Design review of a minibinder against a spore coat protein U/FanG domain-containing protein

The starting design was a 77-residue minibinder that laid two helices across strands and loops of its target, a spore coat protein U/FanG domain-containing protein from Rhodocyclales. All structures and outcomes described here were computed, and none was measured by experiment.

Target sequence: MRKPIRTLSGILALALSLTNAHAASTSTSFQVTATVGTACTVSAANLDYGTYNPLALLPTSVTTTVTVQCTLLAAYTVGLSAGSGSGATVAVRKMTKGGDTLAYSLYQDAAHLLVWGDSIGTDTIAGVGTGLAVPHVVYGQIPALQNVNAGSYSDTIVVSVNY

Starting design: DDDDDDELADELRRAIREFERAKAALRRYIDRVARDGERGPFGDDDDDDRAQIRKKYRKVQRLFRKIMRLRRRLRRQ

In silico complex, binder last:
């Protein structure tokens, strides 16, 4: 009586030798540091009222732009001086021609209600730097019915950015 | 210290958002007043508009001063 040979041909045991290759590593580090400072730049376009008619019943209104570029998150203010006119204030600025004066104002707003002056925290424009150039509109107005001599009047305004 | 700096930075970001919203609200109010011709036949409307603009302007300035205080605290590291 021949015993049947059991062929165990059904189990290919692929012994995947999982070699635990533990690569040893060692490491170190060094600090890299820098300090990023704050900075601002400013530019201003001239403001030209053109022709002022002293007989007109309405004020003469013109705009210009002060452009500020401050580094990101810089807290800044923009002030406008009272100008060079004798006895001028930020509330009542004066263009001059020799001894003659022409009163005018500079405002922060289109409604001509918020004087733009140079007292930080009081009458200055405030902003936070974005790293990009930011325009700020200057709203100029000459009050009506000023009886003044004809000619060319001028003034100089100092623009100050504080940060 | 790291938690205090994170809280302070978050407070600064919130203050900046509030400040920008307040500036936008003031600008919108002023633009509306300017478009409406500014000369109602009644002086009381003009007085109310000026008072509202000054109130909103003071809020903008107050929020800006808060931003300056928070930035000074962050710089003291």
């Amino acid at each position: 009586m021949r015993k049947p040979i059991r062929t165990l041909s059904g189990i290919l045991a692929l012994a995947l030798s999982l070699t635990n290759a533990h690569a040893a590593s060692t490491s170190t580090s060094f600090q890299v540091t820098a300090t990023v400072g704050t900075a601002c730049t400013v530019s201003a376009a001239n403001l030209d009222y053109g022709t002022y008619n002293p007989l007109a019943l309405l004020p003469t209104s013109v705009t210009t732009t002060v452009t500020v570029q401050c580094t990101l998150l810089a807290a800044y203010t923009v002030g406008l001086s009272a100008g060079s006119g004798s006895g001028a204030t930020v509330a009542v600025r004066k263009m001059t021609k020799g001894g003659d004066t022409l009163a005018y104002s500079l405002y922060q707003d289109a409604a001509h209600l918020l004087v733009w002056g140079d007292s930080i925290g009081t009458d200055t424009i405030a902003g936070v730097g974005t790293g990009l150039a930011v325009p700020h509109v200057v709203y100029g107005q000459i009050p009506a019915l000023q009886n003044v001599n004809a000619g060319s009047y001028s003034d100089t305004i100092v623009v100050s950015v504080n940060y | 210290d790291d938690d205090d700096d994170d809280e302070l930075a978050d407070e600064l970001r919130r203050a900046i958002r509030e400040f920008e919203r307040a500036k936008a609200a003031l600008r919108r109010y002023i633009d509306r007043v300017a478009r409406d011709g500014e000369r109602g036949p009644f002086g009381d409307d003009d007085d109310d508009d000026r008072a509202q603009i000054r109130k909103k302007y003071r809020k903008v300035q107050r929020l800006f001063r808060k931003i300056m205080r928070l930035r000074r605290r962050l710089r003291r590291q």

On the binder's first helix, Ile16 and Phe19 met the strand at target Ala126 to Val128, while Ile30 and Ala34 met the loop at target Asp109 and Ala110. The second helix ran from Arg50, against target Leu113, to Arg71, against target Leu73. Each round made two replacements in the parent sequence, meaning the best design up to that point. Residues not labelled as the target's belong to the binder.

Round 1 made p.Ile16Thr and p.Glu20Phe. Ile16 had rested against target Val128, which Glu20 only grazed. With both in place, predicted binding was far weaker than for the parent sequence. Phe20 settled onto target Val128, but Thr16 kept only a light touch, and Arg71 stopped packing against target Leu73. The new ring apparently could not make up for the lost packing.

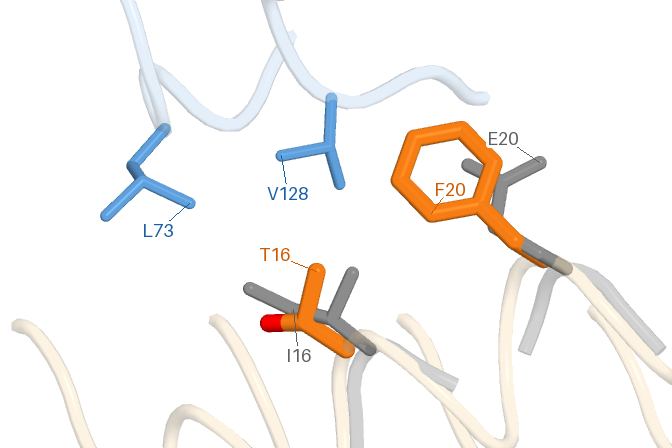
Replacements p.Ile16Thr and p.Glu20Phe beside target Leu73 and Val128, with old side chains gray, new ones orange and target residues blue. In every panel, a dashed line is a polar contact in that particular model; some don't hold up in repeat predictions, and the text doesn't count them.

Round 2 made p.Glu20Asp and p.Ile53Arg. Glu20 had been marginal, whereas Ile53, on the second helix, had packed against target Leu113 and Leu114. The predicted effect was to weaken binding greatly. No reliable bound arrangement emerged, plausibly because a long, charged arginine suited those leucines poorly.

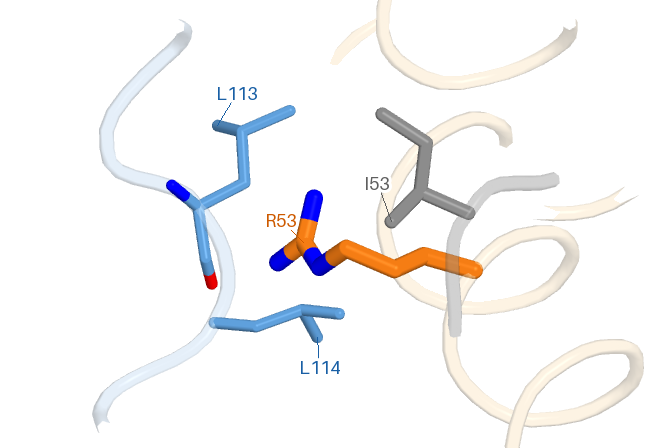
Replacement p.Ile53Arg beside target Leu113 and Leu114.

Round 3 made p.Gln61Asn and p.Arg75Ala on the second helix. Gln61 had touched target Gly121 and hydrogen-bonded to the backbone of target Thr124; Arg75 had no lasting contact. The pair had essentially no predicted effect and was not kept. Asn61 bonded to the backbone of target Gly121 instead, suggesting that one amide could stand in for the other. Ala75 stayed uninvolved.

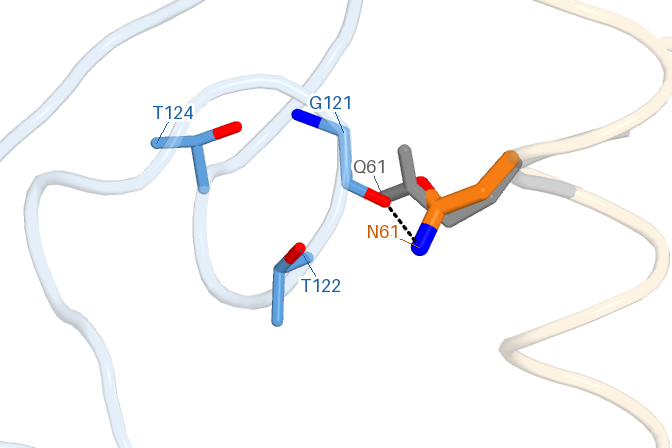
Replacement p.Gln61Asn beside target Gly121, Thr122 and Thr124.

Round 4 combined p.Ile30Val with p.Ile53Tyr. Ile30 had leaned on target Asp109, and Ile53 on target Leu113 and Leu114. This was a large loss for predicted binding. The binder could not be placed with confidence. Crowding by the tyrosine ring seemed a likelier cause than the small trim at position 30, though neither was tested alone.

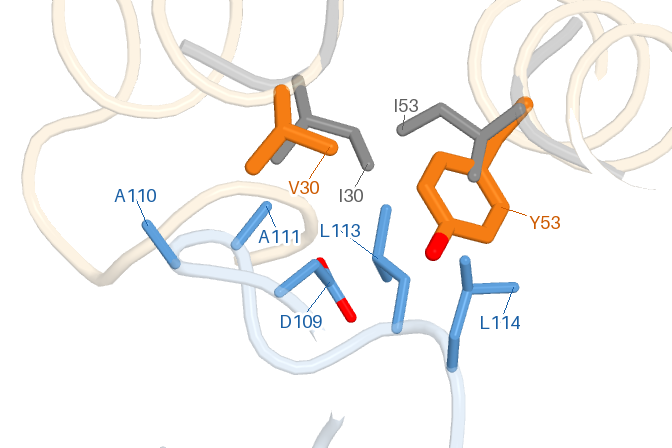
Replacements p.Ile53Tyr and p.Ile30Val, laid onto the earlier pose, beside target Asp109 to Ala111, Leu113 and Leu114.

Round 5 made p.Gly37Gln and p.Arg71Lys. Gly37, on the first helix, had no consistent contact; Arg71 had packed against target Leu73 and hydrogen-bonded to its backbone. The variant was predicted to enhance affinity and became the parent sequence. Gln37 lay against target Ala111 and bonded to its backbone, while Ile30 gained contact with target Ala110. Lys71 kept the backbone bond but packed against target Ala75. The added hold on the loop was a plausible explanation, although the lysine may also have contributed.

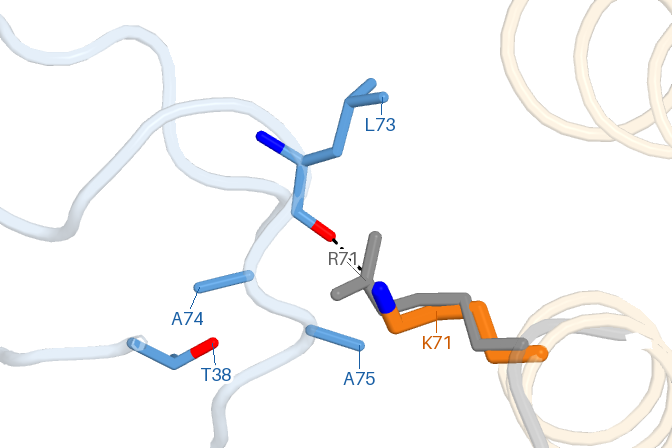
Replacement p.Arg71Lys beside target Thr38 and Leu73 to Ala75.

Round 6 made p.Gln37Ile and p.Gln61Met. These glutamines had hydrogen-bonded to the backbone at target Ala111 and Thr124, respectively. With the pair in place, modelled binding was weaker than for the parent sequence. Met61 packed against target Gly121 and Ala126, but Ile37 found no stable contact, and Ile30 and Ala34 both came off target Ala110. Neither nonpolar side chain could supply an amide's hydrogen bond, and the looser hold on that loop probably mattered.

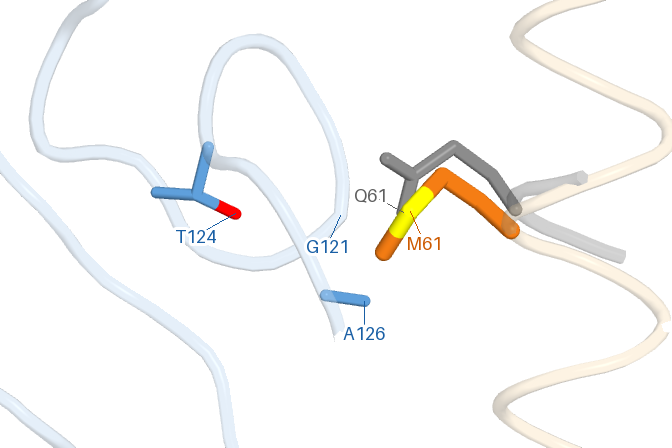
Replacement p.Gln61Met beside target Gly121, Thr124 and Ala126.

Round 7 paired p.Ile30Tyr with p.Arg50Thr. Ile30 had contacted target Asp109 and Ala110, and Arg50 had lain on target Leu113. Together they weakened predicted binding sharply. No convincing complex formed in the model. Tyrosine may have been too bulky beside the loop, or threonine too short to cover the leucine.

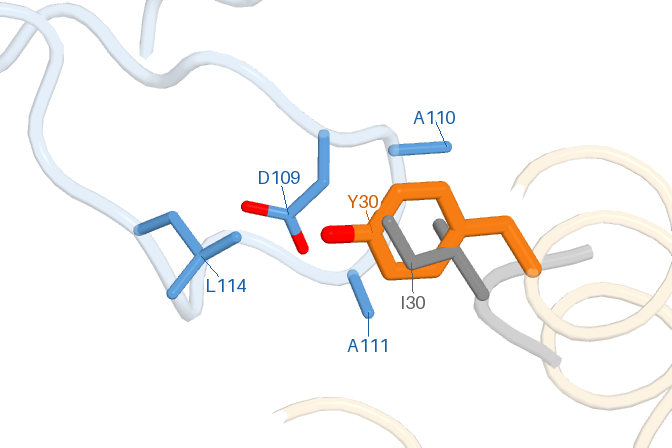
Replacement p.Ile30Tyr beside target Asp109 to Ala111 and Leu114.

Round 8 made p.Ile30Leu and p.Tyr57Asn. Ile30 had touched target Asp109 and Ala110. Tyr57, on the second helix, had packed against target Gln108 and Leu114, hydrogen-bonding to the former and to the backbone of target Thr122 and Thr124. The prediction was neither favorable nor unfavorable, so the parent sequence stood. Leu30 still met target Asp109, and Asn57 retained target Leu114 and the bond to target Thr122. That partial mimicry, plus a new bond from Lys23 to the backbone of target Ala126, may have offset losing the ring.

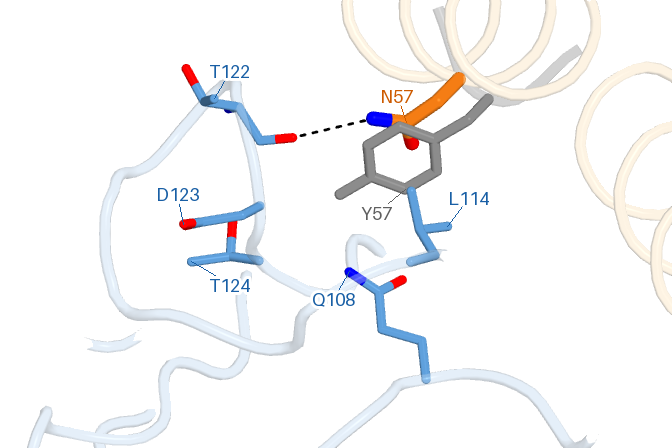
Replacement p.Tyr57Asn beside target Gln108, Leu114 and Thr122 to Thr124.

Round 9 made p.Phe19Trp and p.Met68Glu. Phe19 had covered target Ala126, Gly127 and Val128, while Met68 had brushed target Ala75. The pair was a heavy loss for computed binding. Trp19 missed target Ala126, Phe64 traded target Thr77 for target Gly127, and Tyr57 lost its bond to target Thr122. The larger ring may have shifted the binder, though Glu68 also put a charge near nonpolar target Ala75.

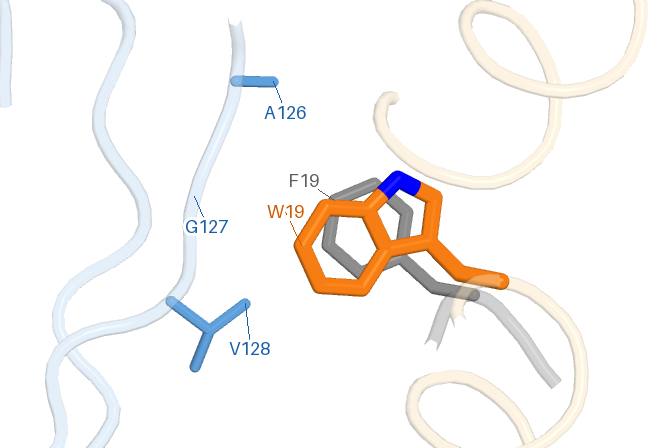
Replacement p.Phe19Trp beside target Ala126, Gly127 and Val128.

Round 10 made p.Arg13Met and p.Ile30Gly on the first helix. Arg13 had no lasting contact, and Ile30 had pressed on target Asp109 and Ala110. The variant was modelled as affinity-enhancing and became the parent sequence. Met13 stayed off the interface, and Gly30 merely skimmed the loop. Elsewhere, Leu26 reached target Leu114, Ile53 reached target Asp109, and Lys23 bonded to the backbone of target Ala126, although the bonds from Tyr57 to target Gln108 and from Gln61 to target Thr124 disappeared. Removing a side chain perhaps let the helices settle closer, but the glycine's share was not isolated.

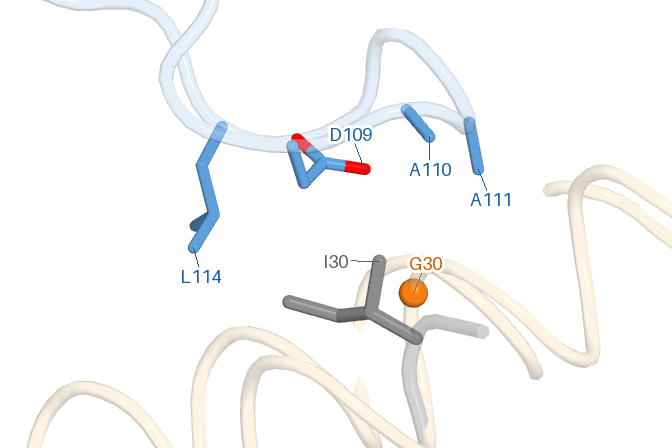
Replacement p.Ile30Gly beside target Asp109 to Ala111 and Leu114.

Round 11 made p.Lys23Ser and p.Phe64Glu. Lys23 had bonded to the backbone of target Ala126, and Phe64, on the second helix, had sat among target Ala75, Tyr76, Thr77 and Ala126. With these in place, expected binding was far weaker than for the parent sequence. The model found no dependable placement. Burying a carboxylate where the ring had packed was probably costly, and serine was likely too short to keep the lysine's bond.

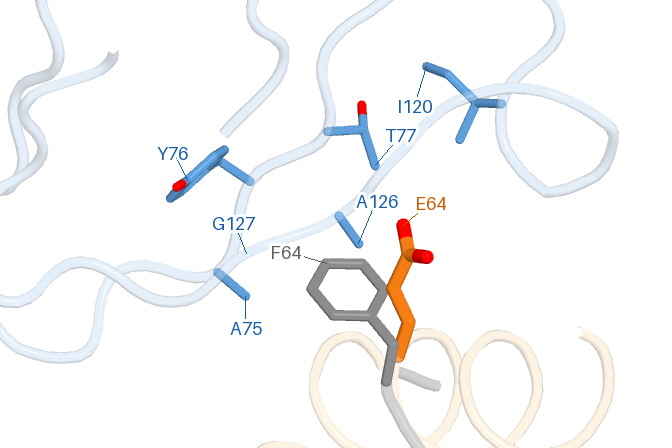
Replacement p.Phe64Glu beside target Ala75 to Thr77, Ile120, Ala126 and Gly127.

Round 12 combined p.Ile16Met with p.Ala34Ile. Ile16 by then only grazed target Leu73 and Val128, while Ala34 fitted against target Ala110 and Ala111. Their computed effect was to weaken binding severely. The binder's position became uncertain, possibly because a branched isoleucine could not fit where a methyl group had met the loop.

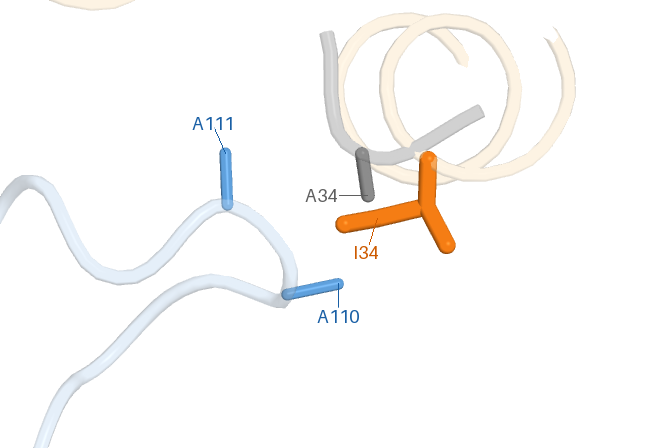
Replacement p.Ala34Ile beside target Ala110 and Ala111.

Round 13 made p.Ile53Thr and p.Met68Val. Ile53 had contacted target Asp109, Leu113 and Leu114, and Met68 had lightly touched target Ala75. The prediction showed little effect either way, and neither was carried forward. Thr53 held both leucines but not the aspartate, Val68 remained peripheral, and Tyr57 came off target Gln108. Threonine's compact, branched shape presumably preserved enough of isoleucine's fit.

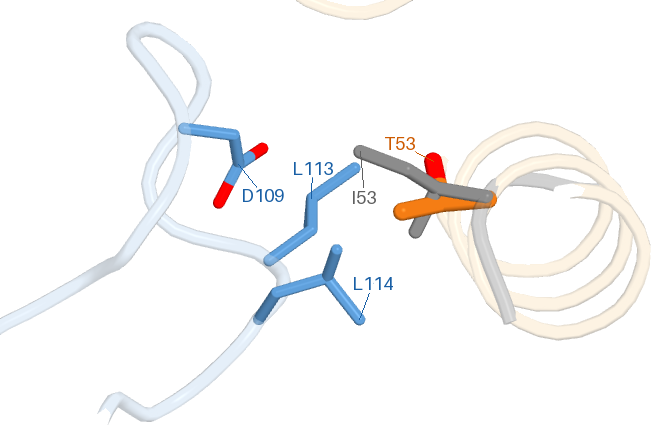
Replacement p.Ile53Thr beside target Asp109, Leu113 and Leu114.

Round 14 made p.Leu26Ile and p.Arg54Gln, one on each helix. Leu26 had packed against target Leu114, which Arg54 just reached. The pair was predicted to be binding-neutral, leaving the parent sequence unchanged. Both new residues only brushed that leucine, and Tyr57 again left target Gln108, suggesting that these contacts contributed little.

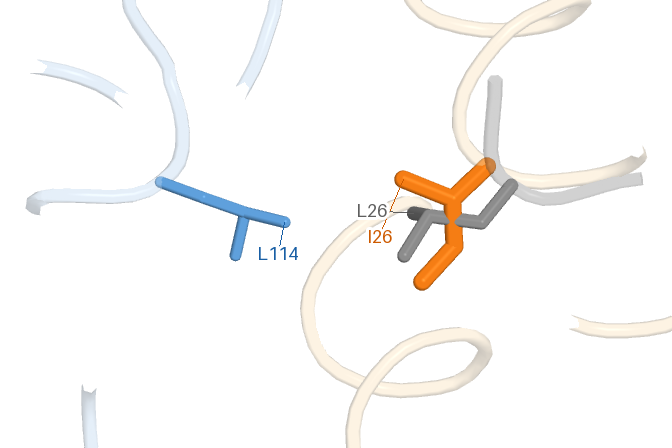
Replacement p.Leu26Ile beside target Leu114.

Round 15 made p.Ala34Leu and p.Tyr57Leu. Ala34 had met target Ala110 and Ala111. Tyr57 had packed against target Gln108, Leu114, Thr122 and Asp123, and bonded to the backbone of target Thr122 through Thr124. The variant was predicted to reduce affinity greatly. No trustworthy complex resulted. Leucine may have crowded the loop at position 34, and at 57 it lacked the hydrogen-bonding ability shared by tyrosine and asparagine.

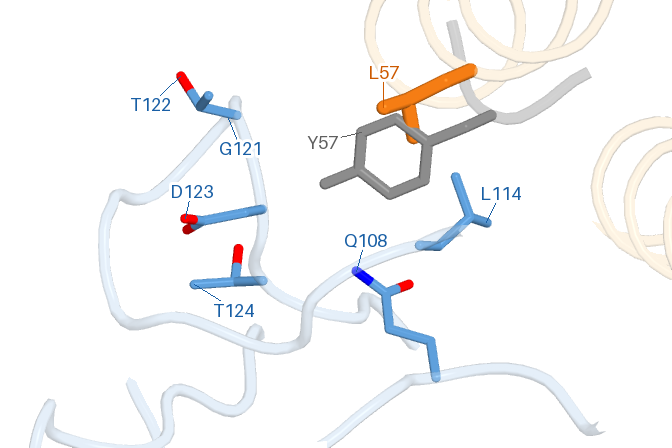
Replacement p.Tyr57Leu beside target Gln108, Leu114 and Gly121 to Thr124.

Round 16 paired p.Phe19Ser with p.Ile53Arg. Phe19 had lain across target Ala126 to Val128, and Ile53 against target Asp109, Leu113 and Leu114. With both in place, modelled binding fell far below that of the parent sequence. The binder had no well-defined position. Serine could hardly cover the strand as a ring did, and arginine had also featured in the loss in round 2, so either might have been responsible.

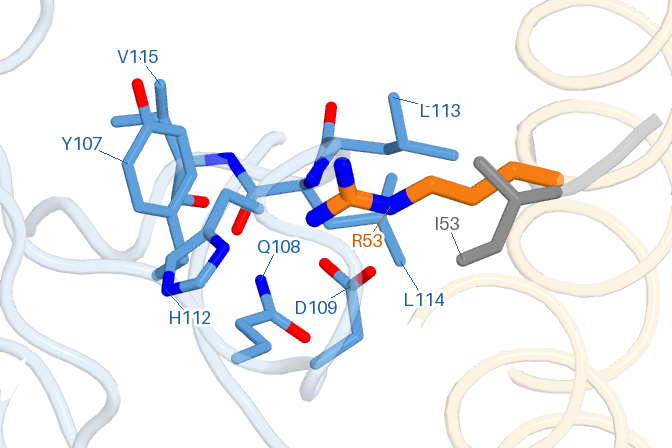
Replacement p.Ile53Arg, laid onto the earlier pose, beside target Tyr107 to Asp109 and His112 to Val115.

Round 17 made p.Lys23Leu and p.Phe64Leu. Lys23 had bonded to target Ala126, and Phe64 had bridged that residue and target Ala75 to Thr77. Together the replacements weakened predicted binding markedly. No bound arrangement was well supported. A nonpolar side chain without the flat ring may have been insufficient at position 64, though leucine at 23 also gave up a hydrogen-bond donor.

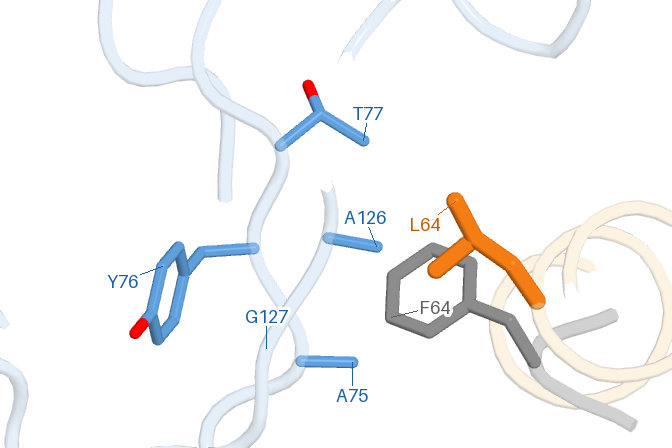
Replacement p.Phe64Leu beside target Ala75 to Thr77, Ala126 and Gly127.

Round 18 made p.Ile53Phe and p.Phe64Lys. Ile53 had packed against target Asp109, Leu113 and Leu114, and Phe64 against target Ala75 to Thr77 and Ala126. This was a large loss for expected binding. The complex could not be modelled reliably. Likely causes were an oversized ring at 53 and a flexible, charged side chain on the mostly nonpolar patch facing 64.

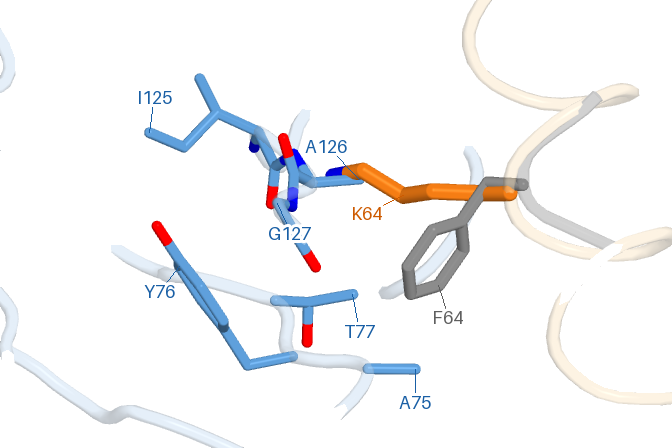
Replacement p.Phe64Lys, laid onto the earlier pose, beside target Ala75 to Thr77 and Ile125 to Gly127.

The best design overall came from round 10 and carried p.Arg13Met, p.Ile30Gly, p.Gly37Gln and p.Arg71Lys. Its predicted binding was far better than that of the starting design, and its interface was modelled with confidence.

Final design: DDDDDDELADELMRAIREFERAKAALRRYGDRVARDQERGPFGDDDDDDRAQIRKKYRKVQRLFRKIMRLKRRLRRQ

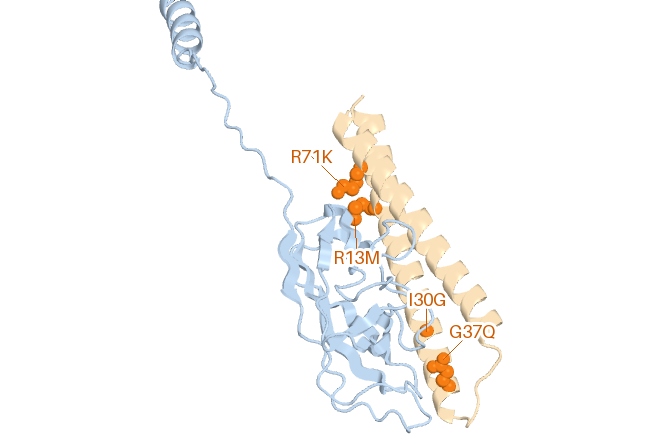
The whole final complex, with the target pale blue, the binder pale orange and side chains that differ from the start as orange spheres.

Because replacements always came in pairs, the preferences of single positions remained inferences. On the target's strands, the predictions favored phenylalanine at binder positions 19 and 64, covering target Ala126 to Val128 and Ala75 to Thr77. Against target Leu113 and Leu114 they favored a compact, branched residue at 53, either isoleucine or threonine. Facing target Asp109 to Ala111, they favored small residues, Gly30 and Ala34, although leucine was tolerated at 30. Around this packing they favored polar side chains able to reach the target's backbone: Lys23, Gln37, Lys71 and Tyr57, for which asparagine substituted in an earlier parent sequence. They disfavored variants with aromatic rings at 30 or 53, arginine at 53, added bulk at 34, purely nonpolar side chains at 23, 37 or 57, or any of the tested replacements for the two phenylalanines.